Interviewer: The target is the HicA-like toxin of a HicAB toxin-antitoxin system from Pseudomonadota: MSAKLRIQSAIETLQQHKTNLCCEEVKSLLQDLGFEVRDGKQGGHKIFVHPGLPSFMSGSFNCGHGKNPEIKPGYIGKIIKVLRQYNDELEAYLEKTA

The starting binder is an antibody Fv: VH: QVQLQESGPGLVKPSETLSLTCTVSGFTDDWSHDHWVRQAPGKGLEWLGVIDDNVIYKYNTPFTSRLTISVDTSKNQFSLKLSSVTAADTAVYYCARSSENSLDHWGQGTLVTVSS VL: EIVLTQSPDFQSVTPKEKVTITCRASQSVYKFLHWYQQKPDQSPKLLIKHATTLVSGIPSRFSGSGSGTDFTLTINSLEAEDAATYYCQQSYMHPWTFGQGTKLEIK

Predicted starting complex, target first:
């Protein structure tokens, strides 16, 4: 699958599941695009970085409680904005590492 | 409608630490990043470094051993410390904020003179 | 480090004329190239972001073009208030870098 299609597929997945997506699904989606996801200082807080995007610093999202927590509302839209804003860098990264 | 204001001493002695604070007011985007940029008298702009709300930072290579940028989100402030200063560090220091990878908001700048 | 080289370093221009300033990057910065205007004793002001996008509130006589390594800022029908120093800046790679500046004077 082309880098462009991989990014678009990720955005579509996020758009379709804005209120029911689990944090592990979001983490996996980001990791598939080369992001690294780590725990923040507070429980449920996640920070994501991308060592292959020269201009991207970090993003974050919060998770609910329980064994398979869902992403808190509003973060999916912010993640979509990251994927769109850094689309060209991300596409170049994915093509180089494919 | 973001506004930035530098504050700190305008005179610093050689070998001491230059310390500045930038206070940010107005709307904040989650992807906004905080930068320090300086300009020696009569010279061009020099990017010093950046920090974000998750305390991820990058410094310009010549400054990695002397520069510390920090953030205090409870006060809407970020700070610059530059240790072991010399006359070459005399400059106007700007705090700035980036969104979408461009420096779209700048403070007014503050002159810091390094002199005995 | 990505070096940005502007041309010319200085230009004296008659009002109403067209001005072109170029910026060449030492390696591709894609479209992560921005233009700033700085008047004496003032902070820089963003004019053009991502090579070609005019920032809201900036007069339409300003335009930007290019991608990769070669970029141009154009000022159509120069006005007296455009006397300033202009900088290009890349945000593709840390450390972020600026060009050396182009000073425009109005004559």

Where does it sit?

Designer: Across the target's P54 to S58 loop, the neighboring strands, and a helical face bearing K78, K81, Q85, Y86 and E89. All structures and outcomes here are computed, not measured. Numbering is sequential along each chain. HC and LC mark the binder's heavy and light chains, and unlabeled residues are the target's.

Interviewer: Does HC N54->V make the binder stick better?

Designer: No, predicted binding stays roughly where it is. Valine gives up asparagine's hydrogen bond to S58 and contact with I47, only grazing K41. The binder shifts, and HC H33 and HC V55 take over those roles, which may compensate.

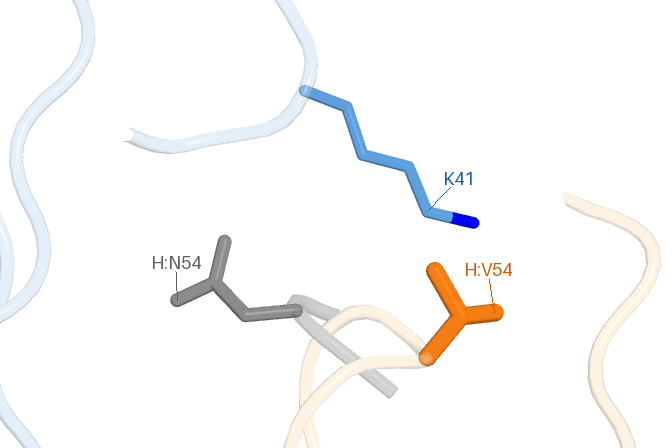
HC N54->V near target K41, with the old binder laid onto the new pose, the old side chain gray, the new orange and the target blue. The close-ups each come from a single predicted structure, whose polar contacts are dashed; some don't hold up in repeat predictions, and the text doesn't count them.

Interviewer: Verdict on HC W31->S?

Designer: Neutral, as modelled. Tryptophan rests against K81 and Q85, while serine finds no lasting partner, so that packing seems dispensable.

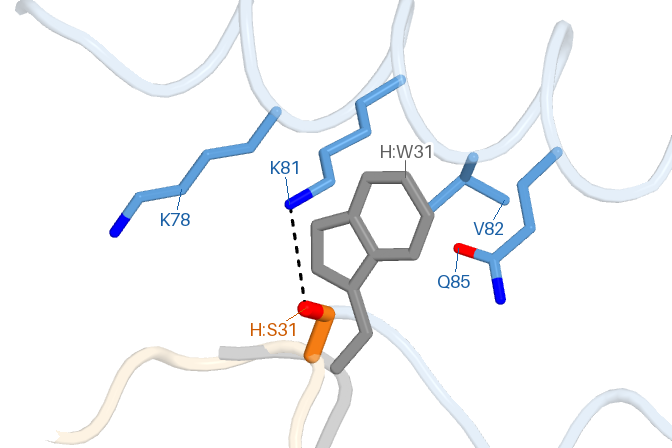
HC W31->S with target K78, K81, V82 and Q85.

Interviewer: Consider HC D52->Y + LC H94->I. Does it raise, lower or preserve binding?

Designer: It preserves predicted binding. Tyrosine leans on S58 where aspartate forms hydrogen bonds, and isoleucine drops histidine's bond to the P54 backbone. The pose moves, and new contacts, including a salt bridge from HC D29 to K78, may offset the losses.

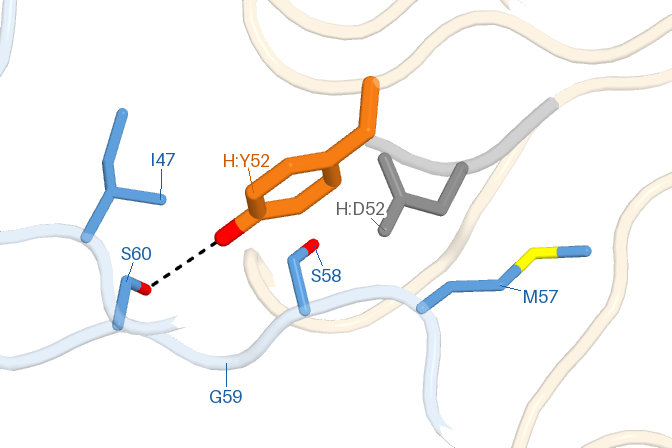
HC D52->Y with target I47, M57 and S58.

Interviewer: Good or bad for binding: LC S91->H + LC Y92->I?

Designer: Very bad, in the prediction. In the current lead, LC S91 brushes S55 and LC Y92 lies against E89. The variant cannot be placed reliably, so its contacts offer no explanation.

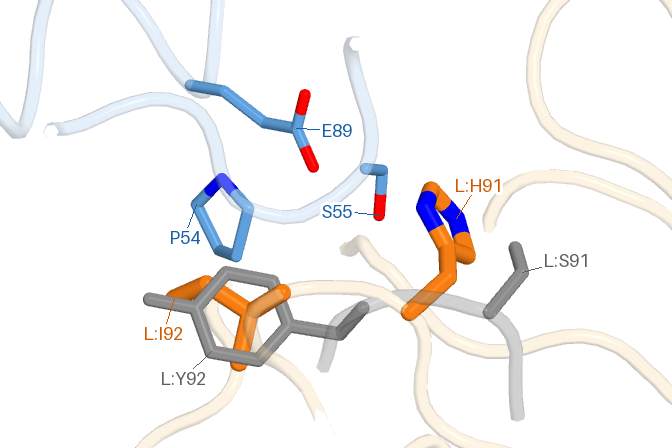
LC S91->H + LC Y92->I with target P54, S55 and E89.

Interviewer: Does HC N54->S + HC N101->K improve binding?

Designer: No, predicted binding is far worse. The asparagines hydrogen-bond to S58 and Y86 respectively, and the variant has no dependable pose. Since HC 54 tolerates valine, I suspect the long, charged lysine, though it is not isolated.

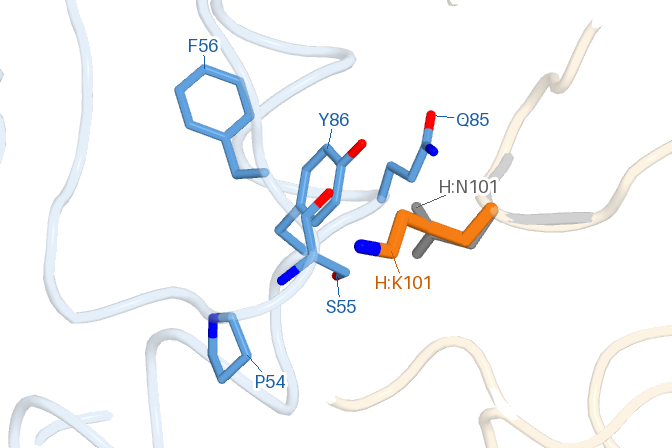
HC N101->K, laid onto the earlier pose, with target S55, Q85 and Y86.

Interviewer: Verdict on LC F32->Y + LC M93->D?

Designer: Beneficial by prediction, and this becomes the current lead. Tyrosine keeps the ring against E89, adds a hydrogen bond to it and reaches S55. Aspartate sits against P54 as methionine does. Either edit could be responsible.

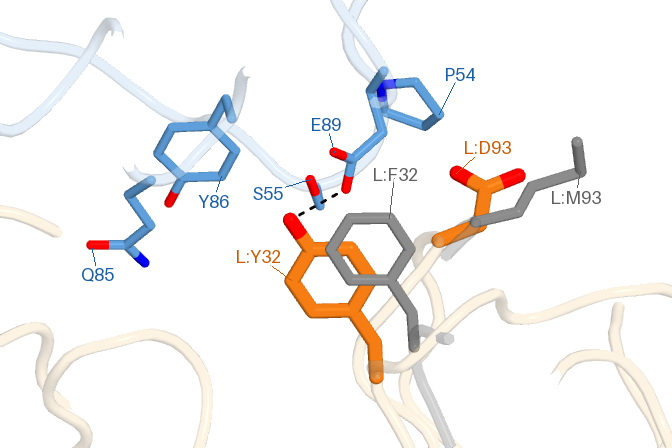
LC F32->Y + LC M93->D with target P54, S55 and E89.

Interviewer: Consider LC S91->D. Does binding rise, fall or hold?

Designer: Computed binding falls sharply. Serine only skims S55, yet aspartate leaves no trustworthy pose. Together with the histidine variant, this suggests little room for bulk or charge.

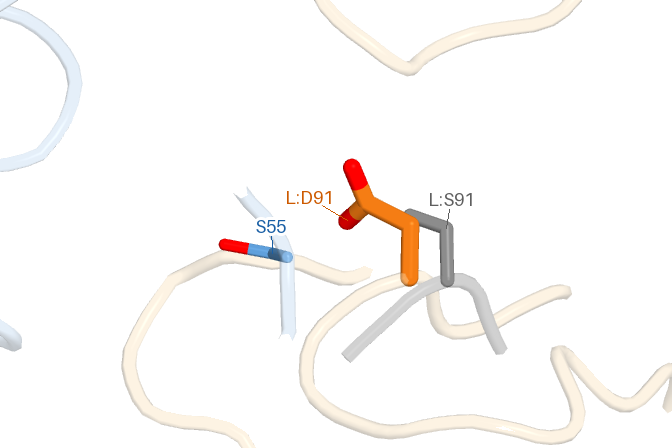
LC S91->D with target S55.

Interviewer: Good or bad: HC Y57->T + LC Y32->G?

Designer: Neither, as predicted. HC 57 stays at the fringe of M57, while glycine loses the contacts with S55 and E89. That cautions against crediting the earlier gain to LC Y32 alone.

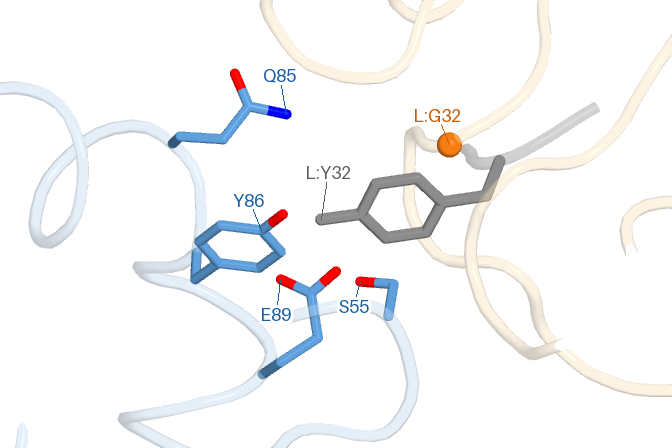
LC Y32->G with target S55, Q85, Y86 and E89.

Interviewer: Does HC W31->V tighten binding?

Designer: No, expected binding is about the same. Tryptophan now lies against K78 and V82, and valine holds neither, so the large ring again looks optional.

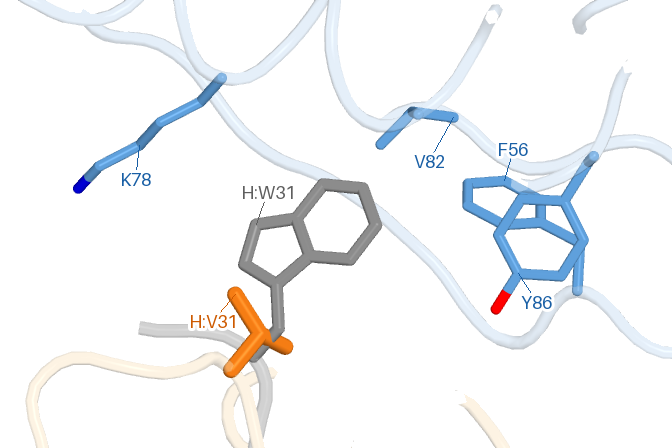
HC W31->V with target K78 and V82.

Interviewer: Verdict on HC W31->D + LC H94->F?

Designer: Predicted neutral. Aspartate trades tryptophan's packing for a salt bridge to K81, and phenylalanine settles against M57, which histidine only grazes. Both look chemically suitable, yet bring no net gain.

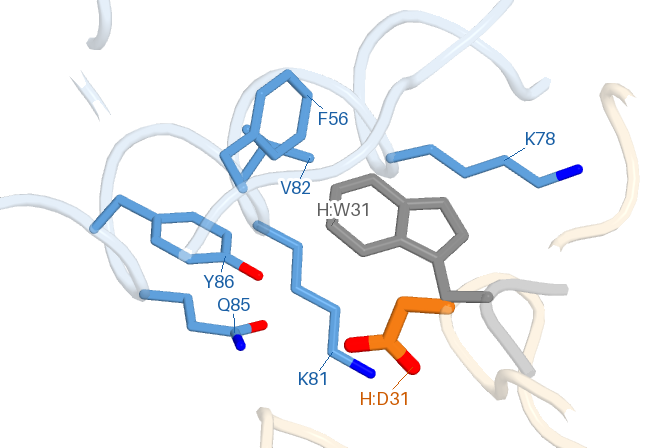
HC W31->D with target K78, K81 and V82.

Interviewer: Consider LC H94->F alone. Is binding raised, lowered or preserved?

Designer: Preserved, in the model. The closer contact with M57 recurs without benefit, implying that the aspartate in the previous pair is also roughly neutral.

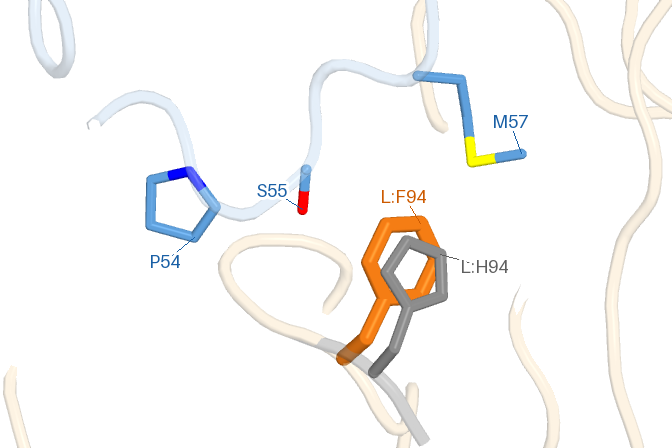
LC H94->F with target P54, S55 and M57.

Interviewer: Good or bad for binding: HC D53->Q?

Designer: Good, as computed, and it joins the current lead. Neither residue touches the target steadily, so contacts don't explain it. Removing a charge from these acidic heavy-chain loops might help indirectly.

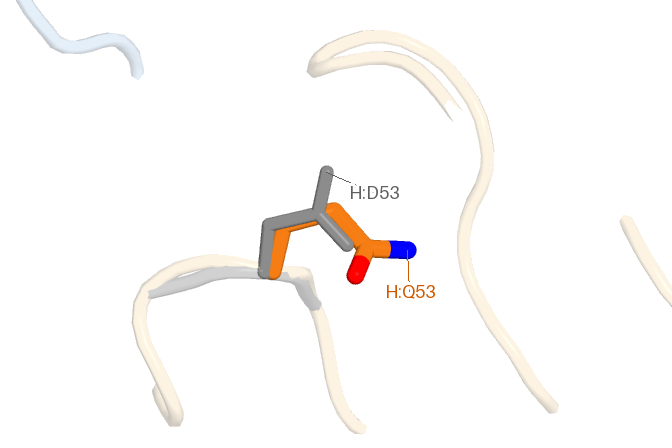
HC D53->Q, with no target residue close enough to draw.

Interviewer: Does HC H33->Q make it stick better?

Designer: Yes, predicted binding improves, and the edit is kept. Both residues press against M57, but elsewhere HC W31 gains contact with K78 and LC K31 bonds to the Q85 backbone. Flexible glutamine may let the interface settle better.

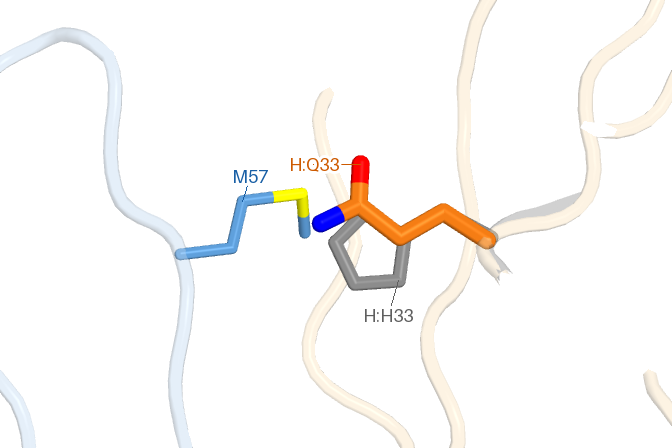
HC H33->Q with target M57.

Interviewer: Verdict on HC I56->L?

Designer: Neutral in the prediction. Its contact moves from M57 to S58, and HC D30 gains packing against K78. These similar hydrophobic side chains seem interchangeable here.

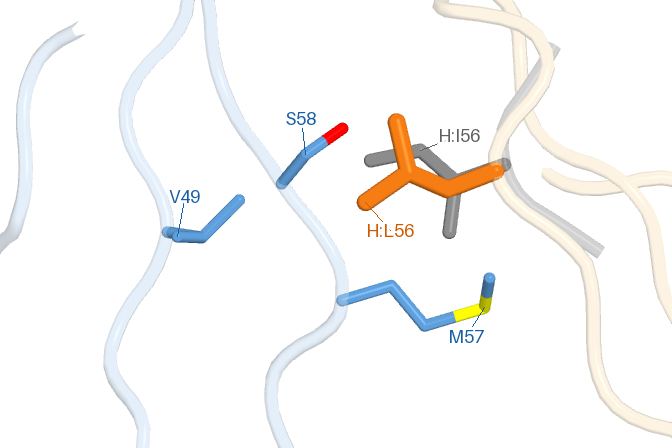
HC I56->L with target V49, M57 and S58.

Interviewer: Consider LC Y92->F + LC H94->Q. Which way does binding go?

Designer: Down, as modelled. Phenylalanine keeps the P54 contact and the backbone bond to S55, and also meets E89. Glutamine loses the packing that histidine now makes with M57. That loss is a plausible cause, but the edits are not separated.

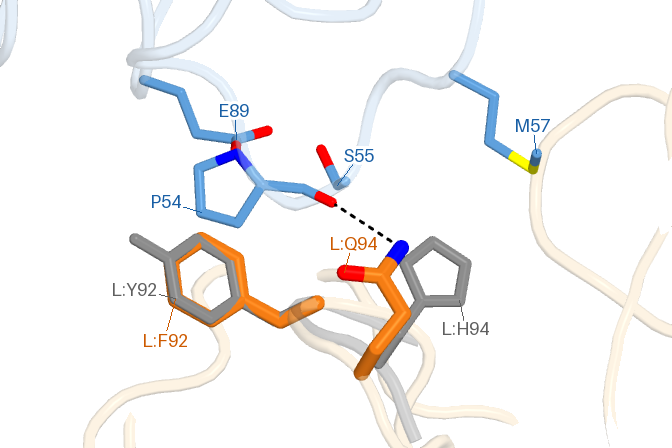
LC Y92->F + LC H94->Q with target P54, S55, M57 and E89.

Interviewer: Good or bad: HC E100->D + LC Y92->T?

Designer: Bad for predicted binding. The shorter aspartate loses the hydrogen bond and packing with Q85, and threonine loses the ring's contact with P54. HC N101 and LC K31 also lose bonds to the target backbone. Despite gains elsewhere, reduced reach may be the problem.

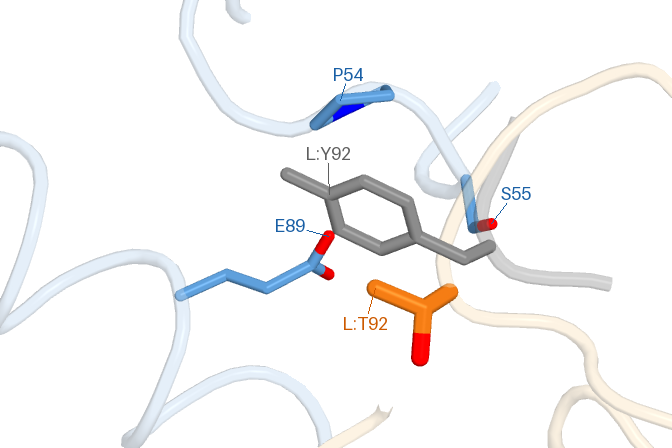
LC Y92->T with target P54, S55 and E89.

Interviewer: Does HC K58->I strengthen binding?

Designer: No, computed binding hardly moves. Both side chains only brush M57, so the added hydrophobicity probably has little to act on.

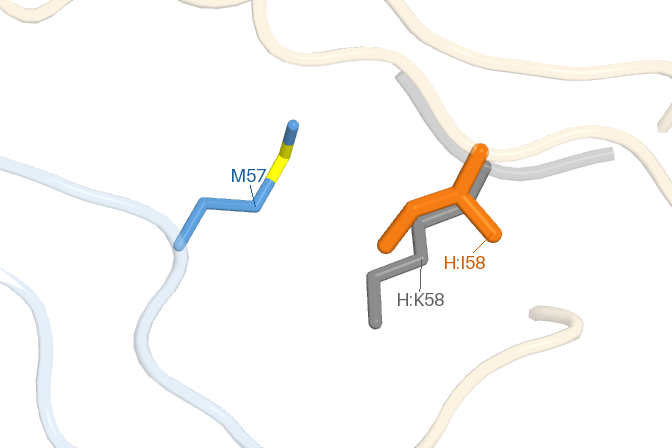
HC K58->I with target M57.

Interviewer: Verdict on HC W31->D + HC Y57->T?

Designer: Predicted beneficial, and both are kept. Aspartate exchanges packing against G59, K78 and V82 for a salt bridge to K81, while threonine gives up a marginal contact with M57. Each edit also appears in an earlier neutral pair, so the gain may depend on their combination or on the intervening changes.

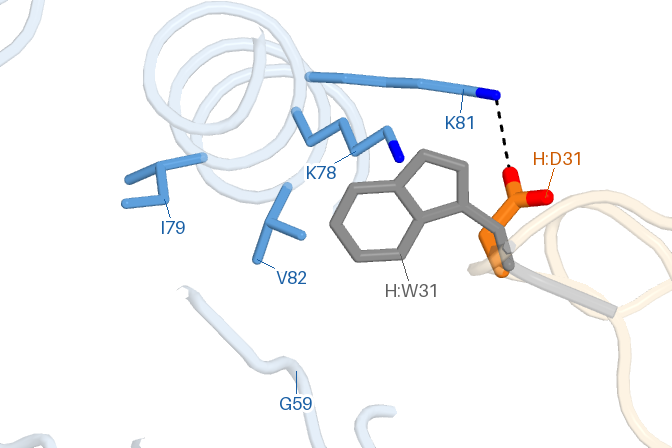
HC W31->D with target G59, K78, K81 and V82.

Interviewer: Which design ranks best overall?

Designer: That one, carrying HC W31->D + HC H33->Q + HC D53->Q + HC Y57->T + LC F32->Y + LC M93->D. Its predicted binding is far better than the start's, and its interface is confidently modelled. Its sequence is: VH: QVQLQESGPGLVKPSETLSLTCTVSGFTDDDSQDHWVRQAPGKGLEWLGVIDQNVITKYNTPFTSRLTISVDTSKNQFSLKLSSVTAADTAVYYCARSSENSLDHWGQGTLVTVSS VL: EIVLTQSPDFQSVTPKEKVTITCRASQSVYKYLHWYQQKPDQSPKLLIKHATTLVSGIPSRFSGSGSGTDFTLTINSLEAEDAATYYCQQSYDHPWTFGQGTKLEIK

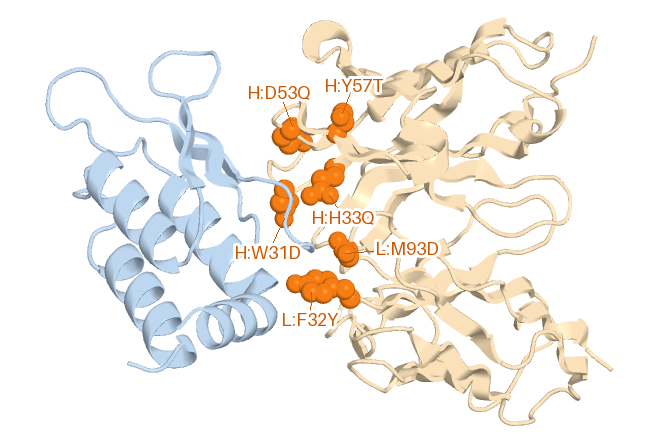
The final complex, with the target pale blue, the binder pale orange and side chains that differ from the start as orange spheres.

Interviewer: What does this target want from a binder?

Designer: The predictions favor a design with acidic side chains facing the helical lysines: HC D30 at K78, and HC D31 and HC E100 at K81. M57 is surrounded by HC Q33, HC V50, HC I56 and LC H94. HC D52 and HC N54 hydrogen-bond to S58, although both can be replaced when the pose shifts. Just off the interface, glutamine is preferred to aspartate at HC 53.

Toward the light chain, HC N101 links the S55 backbone with Y86, and the ring of LC Y92 covers P54. LC Y32 and LC D93 are favored as a pair, meeting E89 and P54.

The predictions also favor keeping LC 91 small and uncharged, with aspartate there the clearest thing to avoid. Paired edits give more tentative warnings against lysine at HC 101, shortening HC E100, removing the ring at LC 92, and glutamine at LC 94.